# Design review: a minibinder for uroporphyrin-III C-methyltransferase

A tryptophan set in a loop, between a leucine and a proline, marks this site on bacterial uroporphyrin-III C-methyltransferase. The same loop offers an arginine and several backbone hydrogen-bonding groups, while a nearby helix presents charges of both signs. The binder is a 92-residue miniprotein.

Target sequence: MIKTKRVYEPKEETDGLRILVDRLWPRGIKKDKIDLWLKDIAPSDEIRKFYHESKDFEAFKKKYIEELKEKDTKELLELAKQNTITLLYASKEPQNNAVVLKEYLDWILEKQK

Starting binder sequence: MSKADRVYNDMIMEFGGFGSPGNEKEFNAILSKYEKISSKLSLEDLKELKKQVESYRKEAEIEGQIIEPALSPKESDRVIAVIQKLIDEKEQ

Predicted starting complex, target first:
């Protein structure tokens, strides 16, 4: 099971493995709150700049998915098969990179059935 | 994972957790700790570490309205200056 959660929300046992998927480590978060920091899975600077300028989330989502096809997601997929994993993000926006990553991973897991 | 990548990750996480950028004494203590750690790196690893902190600085400028990063751009500049000092010493 793959979940998303804002990193500033309380840690819960139901979170399972807590995986930060942002490029930036967030202020005020100690490393013991995070099981794994996968900064390289985060969107590139190019598509983050695009989103900040355009505010077009659907275009951002398409661009980020194209980047994800070039990235190694095997570790995340194996963890999700064996555990609950929670993809953590710092953004205040309910639509964000972690939500897109969850949708992408869920789509891959569905195809592998 | 490179030595530079491991030092970068450890340093950024520590600034984020214990060395709140708002506390100058804690910031300087962490900076001093990582100056000592980084002084043991090769020239190539120091240059890679510098590039990673520069990338962090650039991203913090882009994302700062949505995310509060462990290091502000100005605090990142202080870290970069220390790394550059170490690079300059090894290039003499």
């Amino acid at each position: 099971m793959i979940k998303t959660k804002r990193v500033y929300e309380p840690k819960e046992e139901t979170d399972g493995l807590r995986i930060l998927v942002d490029r930036l480590w967030p202020r005020g978060i100690k490393k013991d709150k995070i099981d794994l920091w996968l900064k390289d899975i985060a969107p590139s600077d190019e598509i983050r700049k695009f989103y900040h300028e355009s505010k077009d989330f659907e275009a951002f989502k398409k661009k980020y998915i194209e980047e994800l096809k070039e990235k190694d997601t095997k570790e995340l997929l194996e963890l999700a098969k064996q555990n609950t994993i929670t993809l953590l993000y710092a953004s205040k926006e309910p639509q964000n990179n972690a939500v897109v990553l969850k949708e992408y991973l869920d789509w891959i897991l569905e195809k592998q059935k | 994972m490179s030595k530079a990548d491991r030092v970068y990750n450890d340093m950024i996480m520590e600034f984020g957790g214990f060395g709140s950028p708002g506390n100058e004494k804690e910031f300087n203590a962490i900076l001093s700790k990582y100056e000592k750690i980084s002084s043991k790196l090769s020239l190539e690893d120091l240059k890679e570490l510098k590039k990673q902190v520069e990338s962090y600085r650039k991203e913090a400028e882009i994302e700062g309205q949505i995310i509060e990063p462990a290091l502000s751009p100005k605090e990142s500049d202080r870290v970069i200056a220390v790394i550059q000092k170490l690079i300059d010493e090894k290039e003499q």

All structures and binding outcomes here are computational estimates, and none has been measured. Each variant swaps one or two binder residues in the running best, which at first is the starting design.

## Helix 3 and the loop that follows it

The first variant makes the swap A60->I in binder helix 3, where alanine only grazes the target's L24. The swap is predicted to be unfavorable for binding. Isoleucine engages L24 no better, and the binder's Y56 loses its hydrogen bond to the backbone of target W25. Binder I62 also moves from target H52 toward D45 and R48, which suggests that the added bulk displaces the helix.

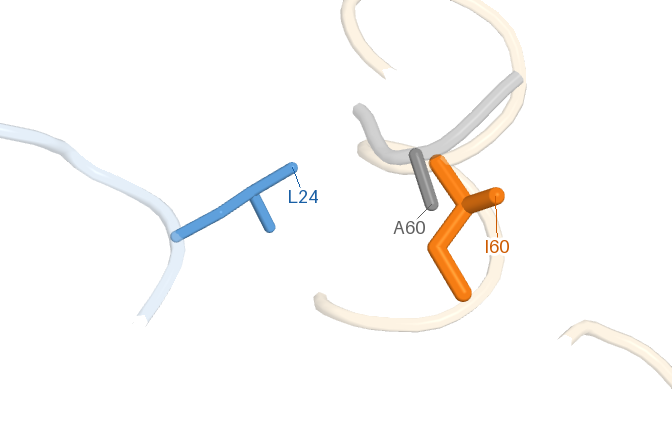
A60->I beside target L24, with the old side chain in gray, the new one in orange and the target in blue. Here and below, any dashes link polar atoms that lie close in one sampled model; some don't hold up in repeat predictions, and the text doesn't count them.

Y56->V and A70->M come together. In helix 3, Y56 rests against target L24 and hydrogen-bonds to the W25 backbone; in the following loop, A70 lies against target W25 and pairs with it backbone to backbone. Given these swaps, the variant is expected to fall far short of the running best in binding. No reliable bound arrangement emerges, so contacts cannot explain the loss or divide it between the swaps.

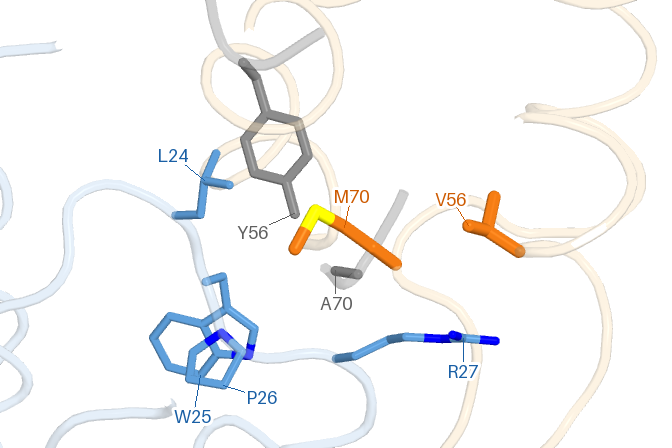
Y56->V and A70->M, with target L24, W25, P26 and R27.

P69->Q and A70->Y change adjacent loop residues whose backbones hydrogen-bond to target R27 and W25, respectively. When it comes to this pair, predicted binding gets much worse. The complex cannot be modelled with confidence. Losing proline's rigidity or crowding the backbone pairing with a large ring could each be responsible.

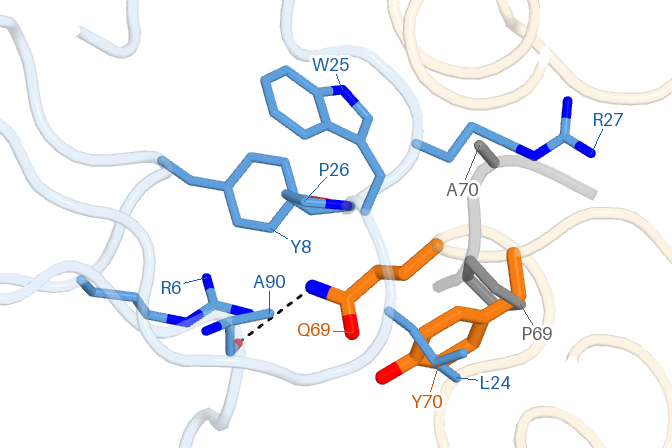
P69->Q and A70->Y, with target residues including L24, W25, R27 and A90.

E63->T shortens a helix 3 glutamate that touches target L24 and forms a salt bridge with R48. With this swap introduced, the computed verdict for binding is essentially no change, and the starting design stays. Threonine still meets R48 but gives up the salt bridge and the L24 contact, so neither appears essential in this setting.

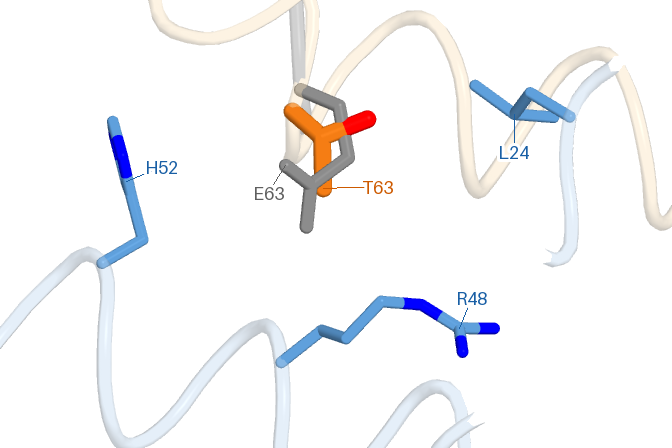
E63->T, with target L24, R48 and H52.

A60->V puts a small branched side chain in place of the alanine that skims target L24. Compared with the running best, it is predicted to reduce affinity. Valine makes fuller contact with L24, yet binder Y56 again loses its hydrogen bond to target W25. Valine and isoleucine both branch close to the backbone and suit helices less well than alanine, so both may disturb how helix 3 sits.

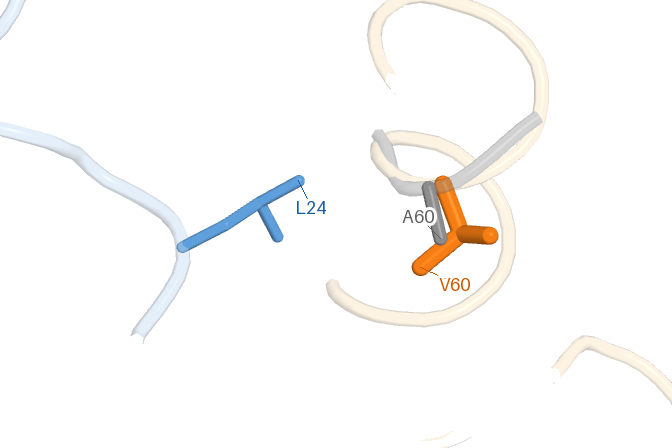
A60->V beside target L24.

## Helix 1 and the loops around the target's tryptophan

N9->H alters a helix 1 asparagine that lies against target W37 and hydrogen-bonds to K39. The swap is modelled as unfavorable for binding. Histidine touches both residues but lacks the hydrogen bond, probably because its ring cannot place an acceptor where the amide does.

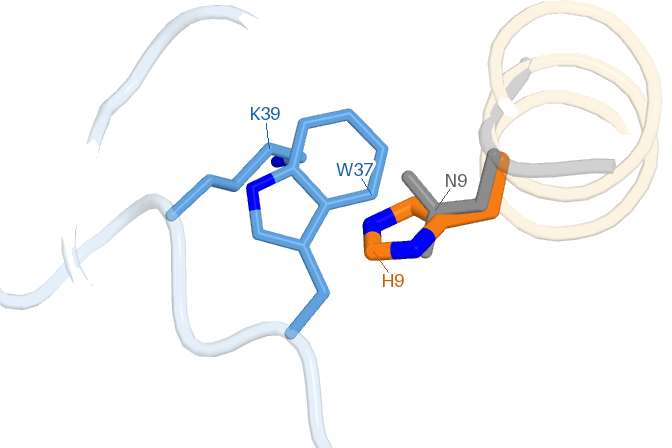
N9->H, with target W37 and K39.

G16->Q adds a side chain to a helix 1 glycine whose backbone pairs with that of target G28. Given this swap, expected binding falls far below the running best. The binder has no dependable placement, leaving no new contacts to inspect. A plausible reading is that the two backbones approach too closely to admit glutamine.

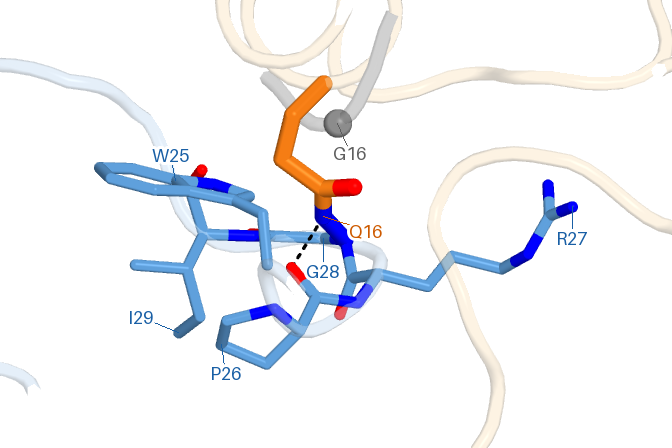
G16->Q beside the target loop from W25 to I29.

A70->M now appears alone, replacing the alanine that nestles against target W25 and bonds to its backbone. Here, predicted binding gets much worse. There is again no trustworthy bound structure, but methionine likely needs more room than this spot offers. Because this swap suffices for a large loss, its earlier pairing with Y56->V says little about valine.

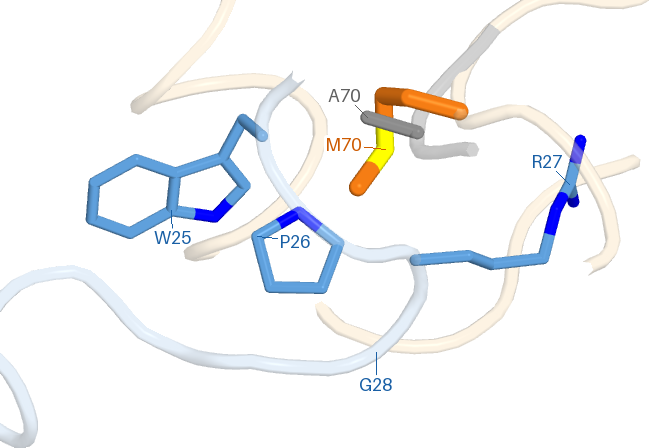
A70->M, with target W25, P26, R27 and G28.

P21->W replaces a proline that leans on target R27 from the loop after helix 1. If tryptophan is introduced, the predicted verdict is about the same binding, and the swap is not kept. The large ring only brushes R27, which suggests a tolerant position at the rim of the interface.

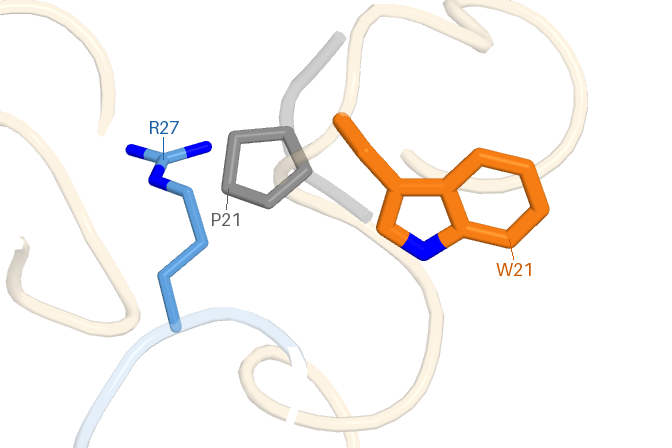
P21->W near target R27, with the old binder superimposed on the new pose.

## Along the face of helix 3

Y56->W and I66->Y change two positions in helix 3. Y56 contacts target L24 and bonds to the W25 backbone, while I66 touches target S91. Compared with the running best, the pair is predicted to enhance affinity greatly, and this variant becomes the running best.

The binder's W56 gives up the hydrogen bond but lies against both L24 and W25 of the target. Its Y66 reaches target H52, which binder I62 no longer touches. Broader aromatic contact probably outweighs the lost bond, although neither swap can be credited alone.

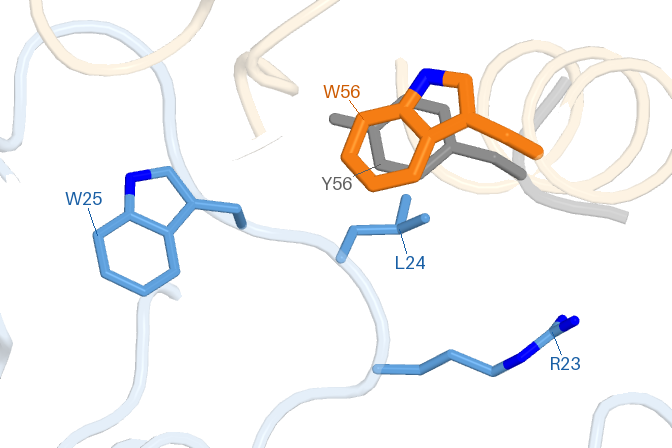
Y56->W, with target R23, L24 and W25.

## Helix 1 and its adjoining loop

Y8->W and M13->R both fall in helix 1. In the running best, binder Y8 only skims target K39, while M13 sits among target W25, K31 and W37. Together the swaps are predicted to be unfavorable for binding. Each new residue keeps the same neighbors, but binder I12 loses contact with target W25. A charged side chain beside K31 may suit this patch less well than methionine, though the two effects are not separated.

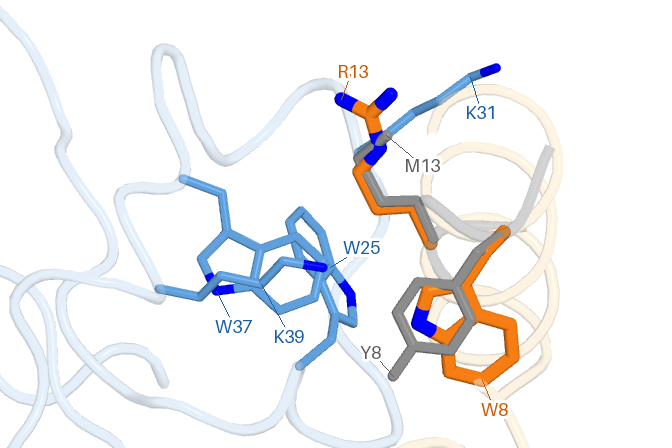
Y8->W and M13->R, with target W25, K31, W37 and K39.

G16->M and G19->L replace two glycines, the first paired with the backbone of target G28 and the second in a loop just within reach of R27. With both swaps, the variant is expected to bind far more weakly than the running best. No convincing complex is obtained. Crowding at position 16 would fit the glutamine result, but leucine may contribute too.

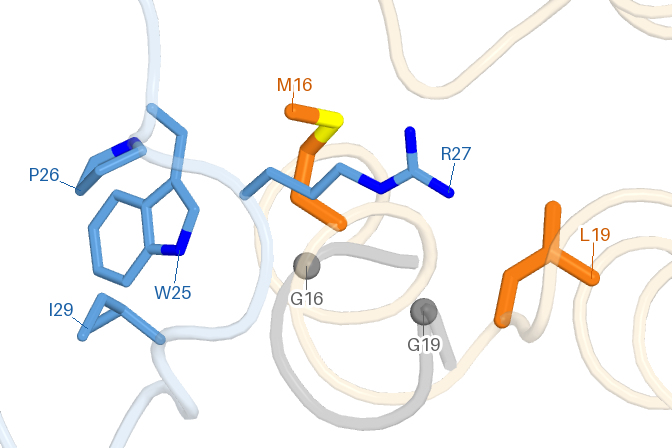
G16->M and G19->L, with target W25, P26, R27 and I29.

N9->W and G19->E replace the asparagine bonded to target K39 and the glycine that grazes R27. For this combination, computed binding gets much worse. Tryptophan touches target W37 and K39 without the hydrogen bond, glutamate hardly engages R27, and binder I12 parts from target W25. The missing bond echoes the histidine variant and may explain part of the loss.

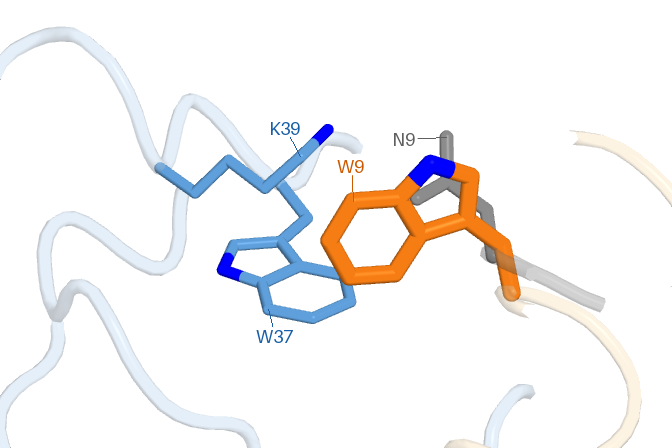
N9->W, with target W37 and K39.

## The binder loops and the target's charged helix

F18->Y and I67->F alter two loops. F18 has no consistent target partner, while I67 touches target L24 and A90. If both are introduced, the modelled verdict for binding is improvement, and both enter the running best.

The binder's F67 spreads across target L24, P26, A90 and S91, whereas its Y18 merely brushes K30. Fuller packing by phenylalanine is thus the likelier cause, though it is not isolated. Nearby contacts also rearrange: target H52 exchanges binder E63 and Y66 for I62 and a hydrogen bond with Q65, and binder E59 settles against target R48.

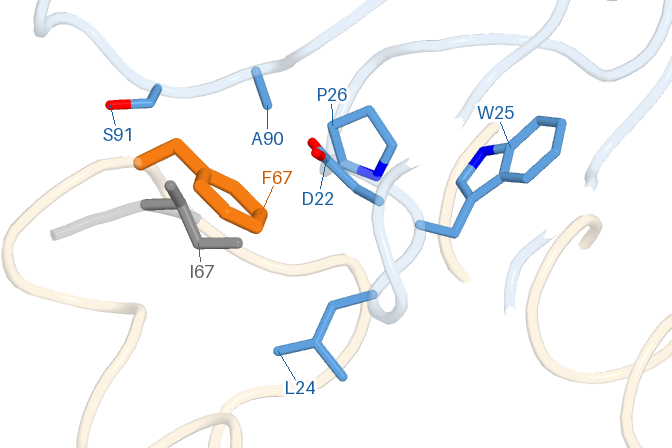
I67->F, with target residues including L24, P26, A90 and S91.

I62->T changes a helix 3 residue resting on target K49 and H52, and E75->L changes a helix 4 residue salt-bridged to target R27. Relative to the running best, the pair is predicted to reduce affinity. Threonine makes only glancing contacts, and leucine has no steady partner. Binder P69 loses its bond to R27, and Q65 leaves H52 as Y66 returns to it. Reduced hydrophobic contact and the missing salt bridge could both matter.

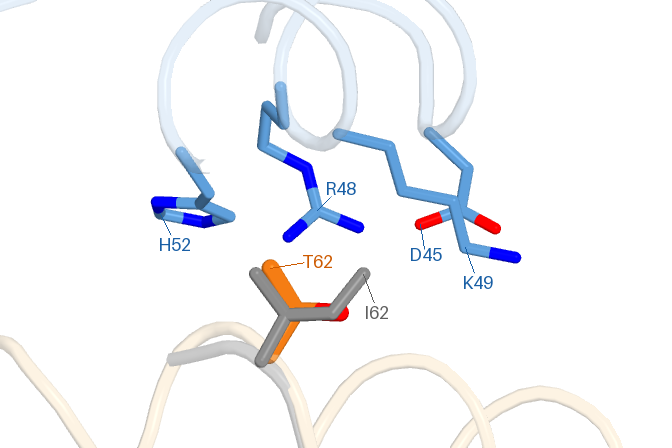
I62->T, with target D45, R48, K49 and H52.

E59->S replaces a helix 3 glutamate that touches target L24 and forms salt bridges with R23 and R48, but also lies close to the negatively charged D45. The swap is predicted to be favorable for binding and is carried into the running best. Serine keeps the L24 contact and hydrogen-bonds to D45. Turning a repulsion into a hydrogen bond appears to be worth more here than the salt bridges.

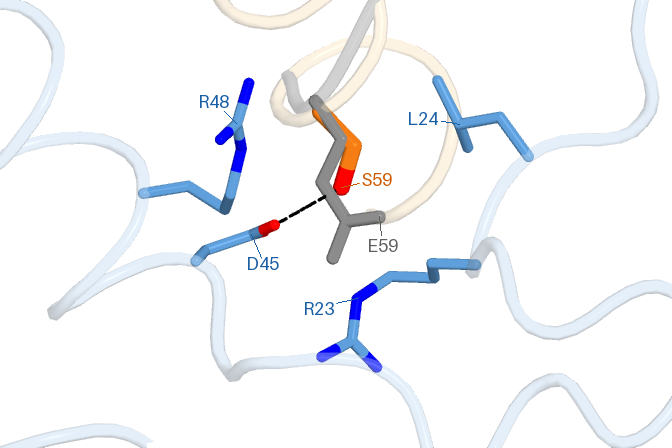
E59->S, with target R23, L24, D45 and R48.

## The target's tryptophan patch and loop arginine

M13->W and S72->E replace the helix 1 methionine lying among target W25, K31 and W37 and a loop serine that skims R27. Given these swaps, the variant is expected to fall short of the running best in binding. Tryptophan meets the same partners, glutamate forms no salt bridge, and binder N9 loses contact with target W37. The larger ring may nudge helix 1, but the contacts do not settle which swap is responsible.

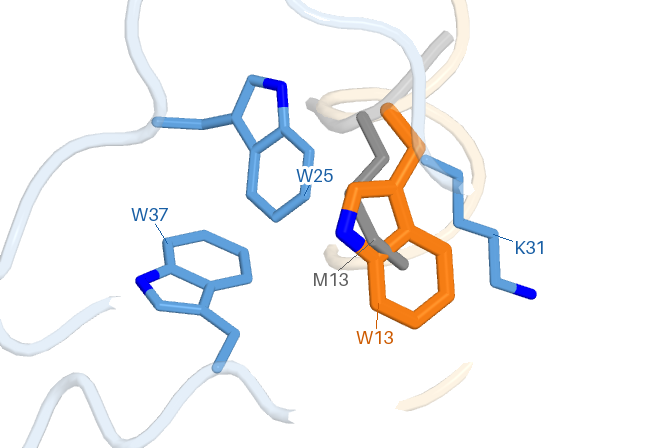
M13->W, with target W25, K31 and W37.

## The whole interface

The best design overall carries F18->Y, Y56->W, E59->S, I66->Y and I67->F. It is predicted to bind far better than the starting design, and its interface is modelled with confidence.

Final binder sequence: MSKADRVYNDMIMEFGGYGSPGNEKEFNAILSKYEKISSKLSLEDLKELKKQVESWRKSAEIEGQYFEPALSPKESDRVIAVIQKLIDEKEQ

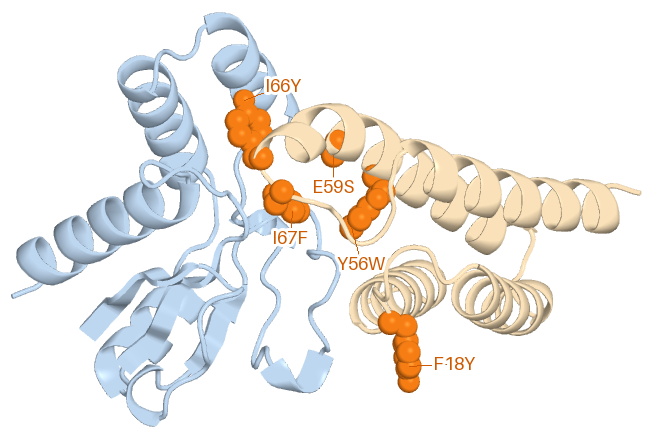
The final complex, with the target in pale blue, the binder in pale orange and side chains that differ from the start as orange spheres.

The predictions favor a binder that meets the target's W25 to I29 loop backbone to backbone, through binder G16, E68 and A70. Glycine at 16 and alanine at 70 are best kept, since every variant that enlarges either fares far worse. Around this core, the favored side chains are aromatic: tryptophan at 56 against target L24 and W25, phenylalanine at 67 across L24, P26 and A90, and tyrosine at 66, which in the final model lies against target Y51 and hydrogen-bonds to H52 and K55. The evidence for each comes from paired swaps.

Among polar contacts, the predictions favor asparagine at 9 for target K39, and a small neutral hydrogen-bond donor at 59 in place of an acid beside target D45. Paired variants also support keeping methionine at 13, isoleucine at 62 and glutamate at 75, while positions 21 and 63 tolerate the swaps tried. The changes to avoid are branched side chains at 60, rings at 9 that forfeit the hydrogen bond and, above all, added bulk where the two backbones meet.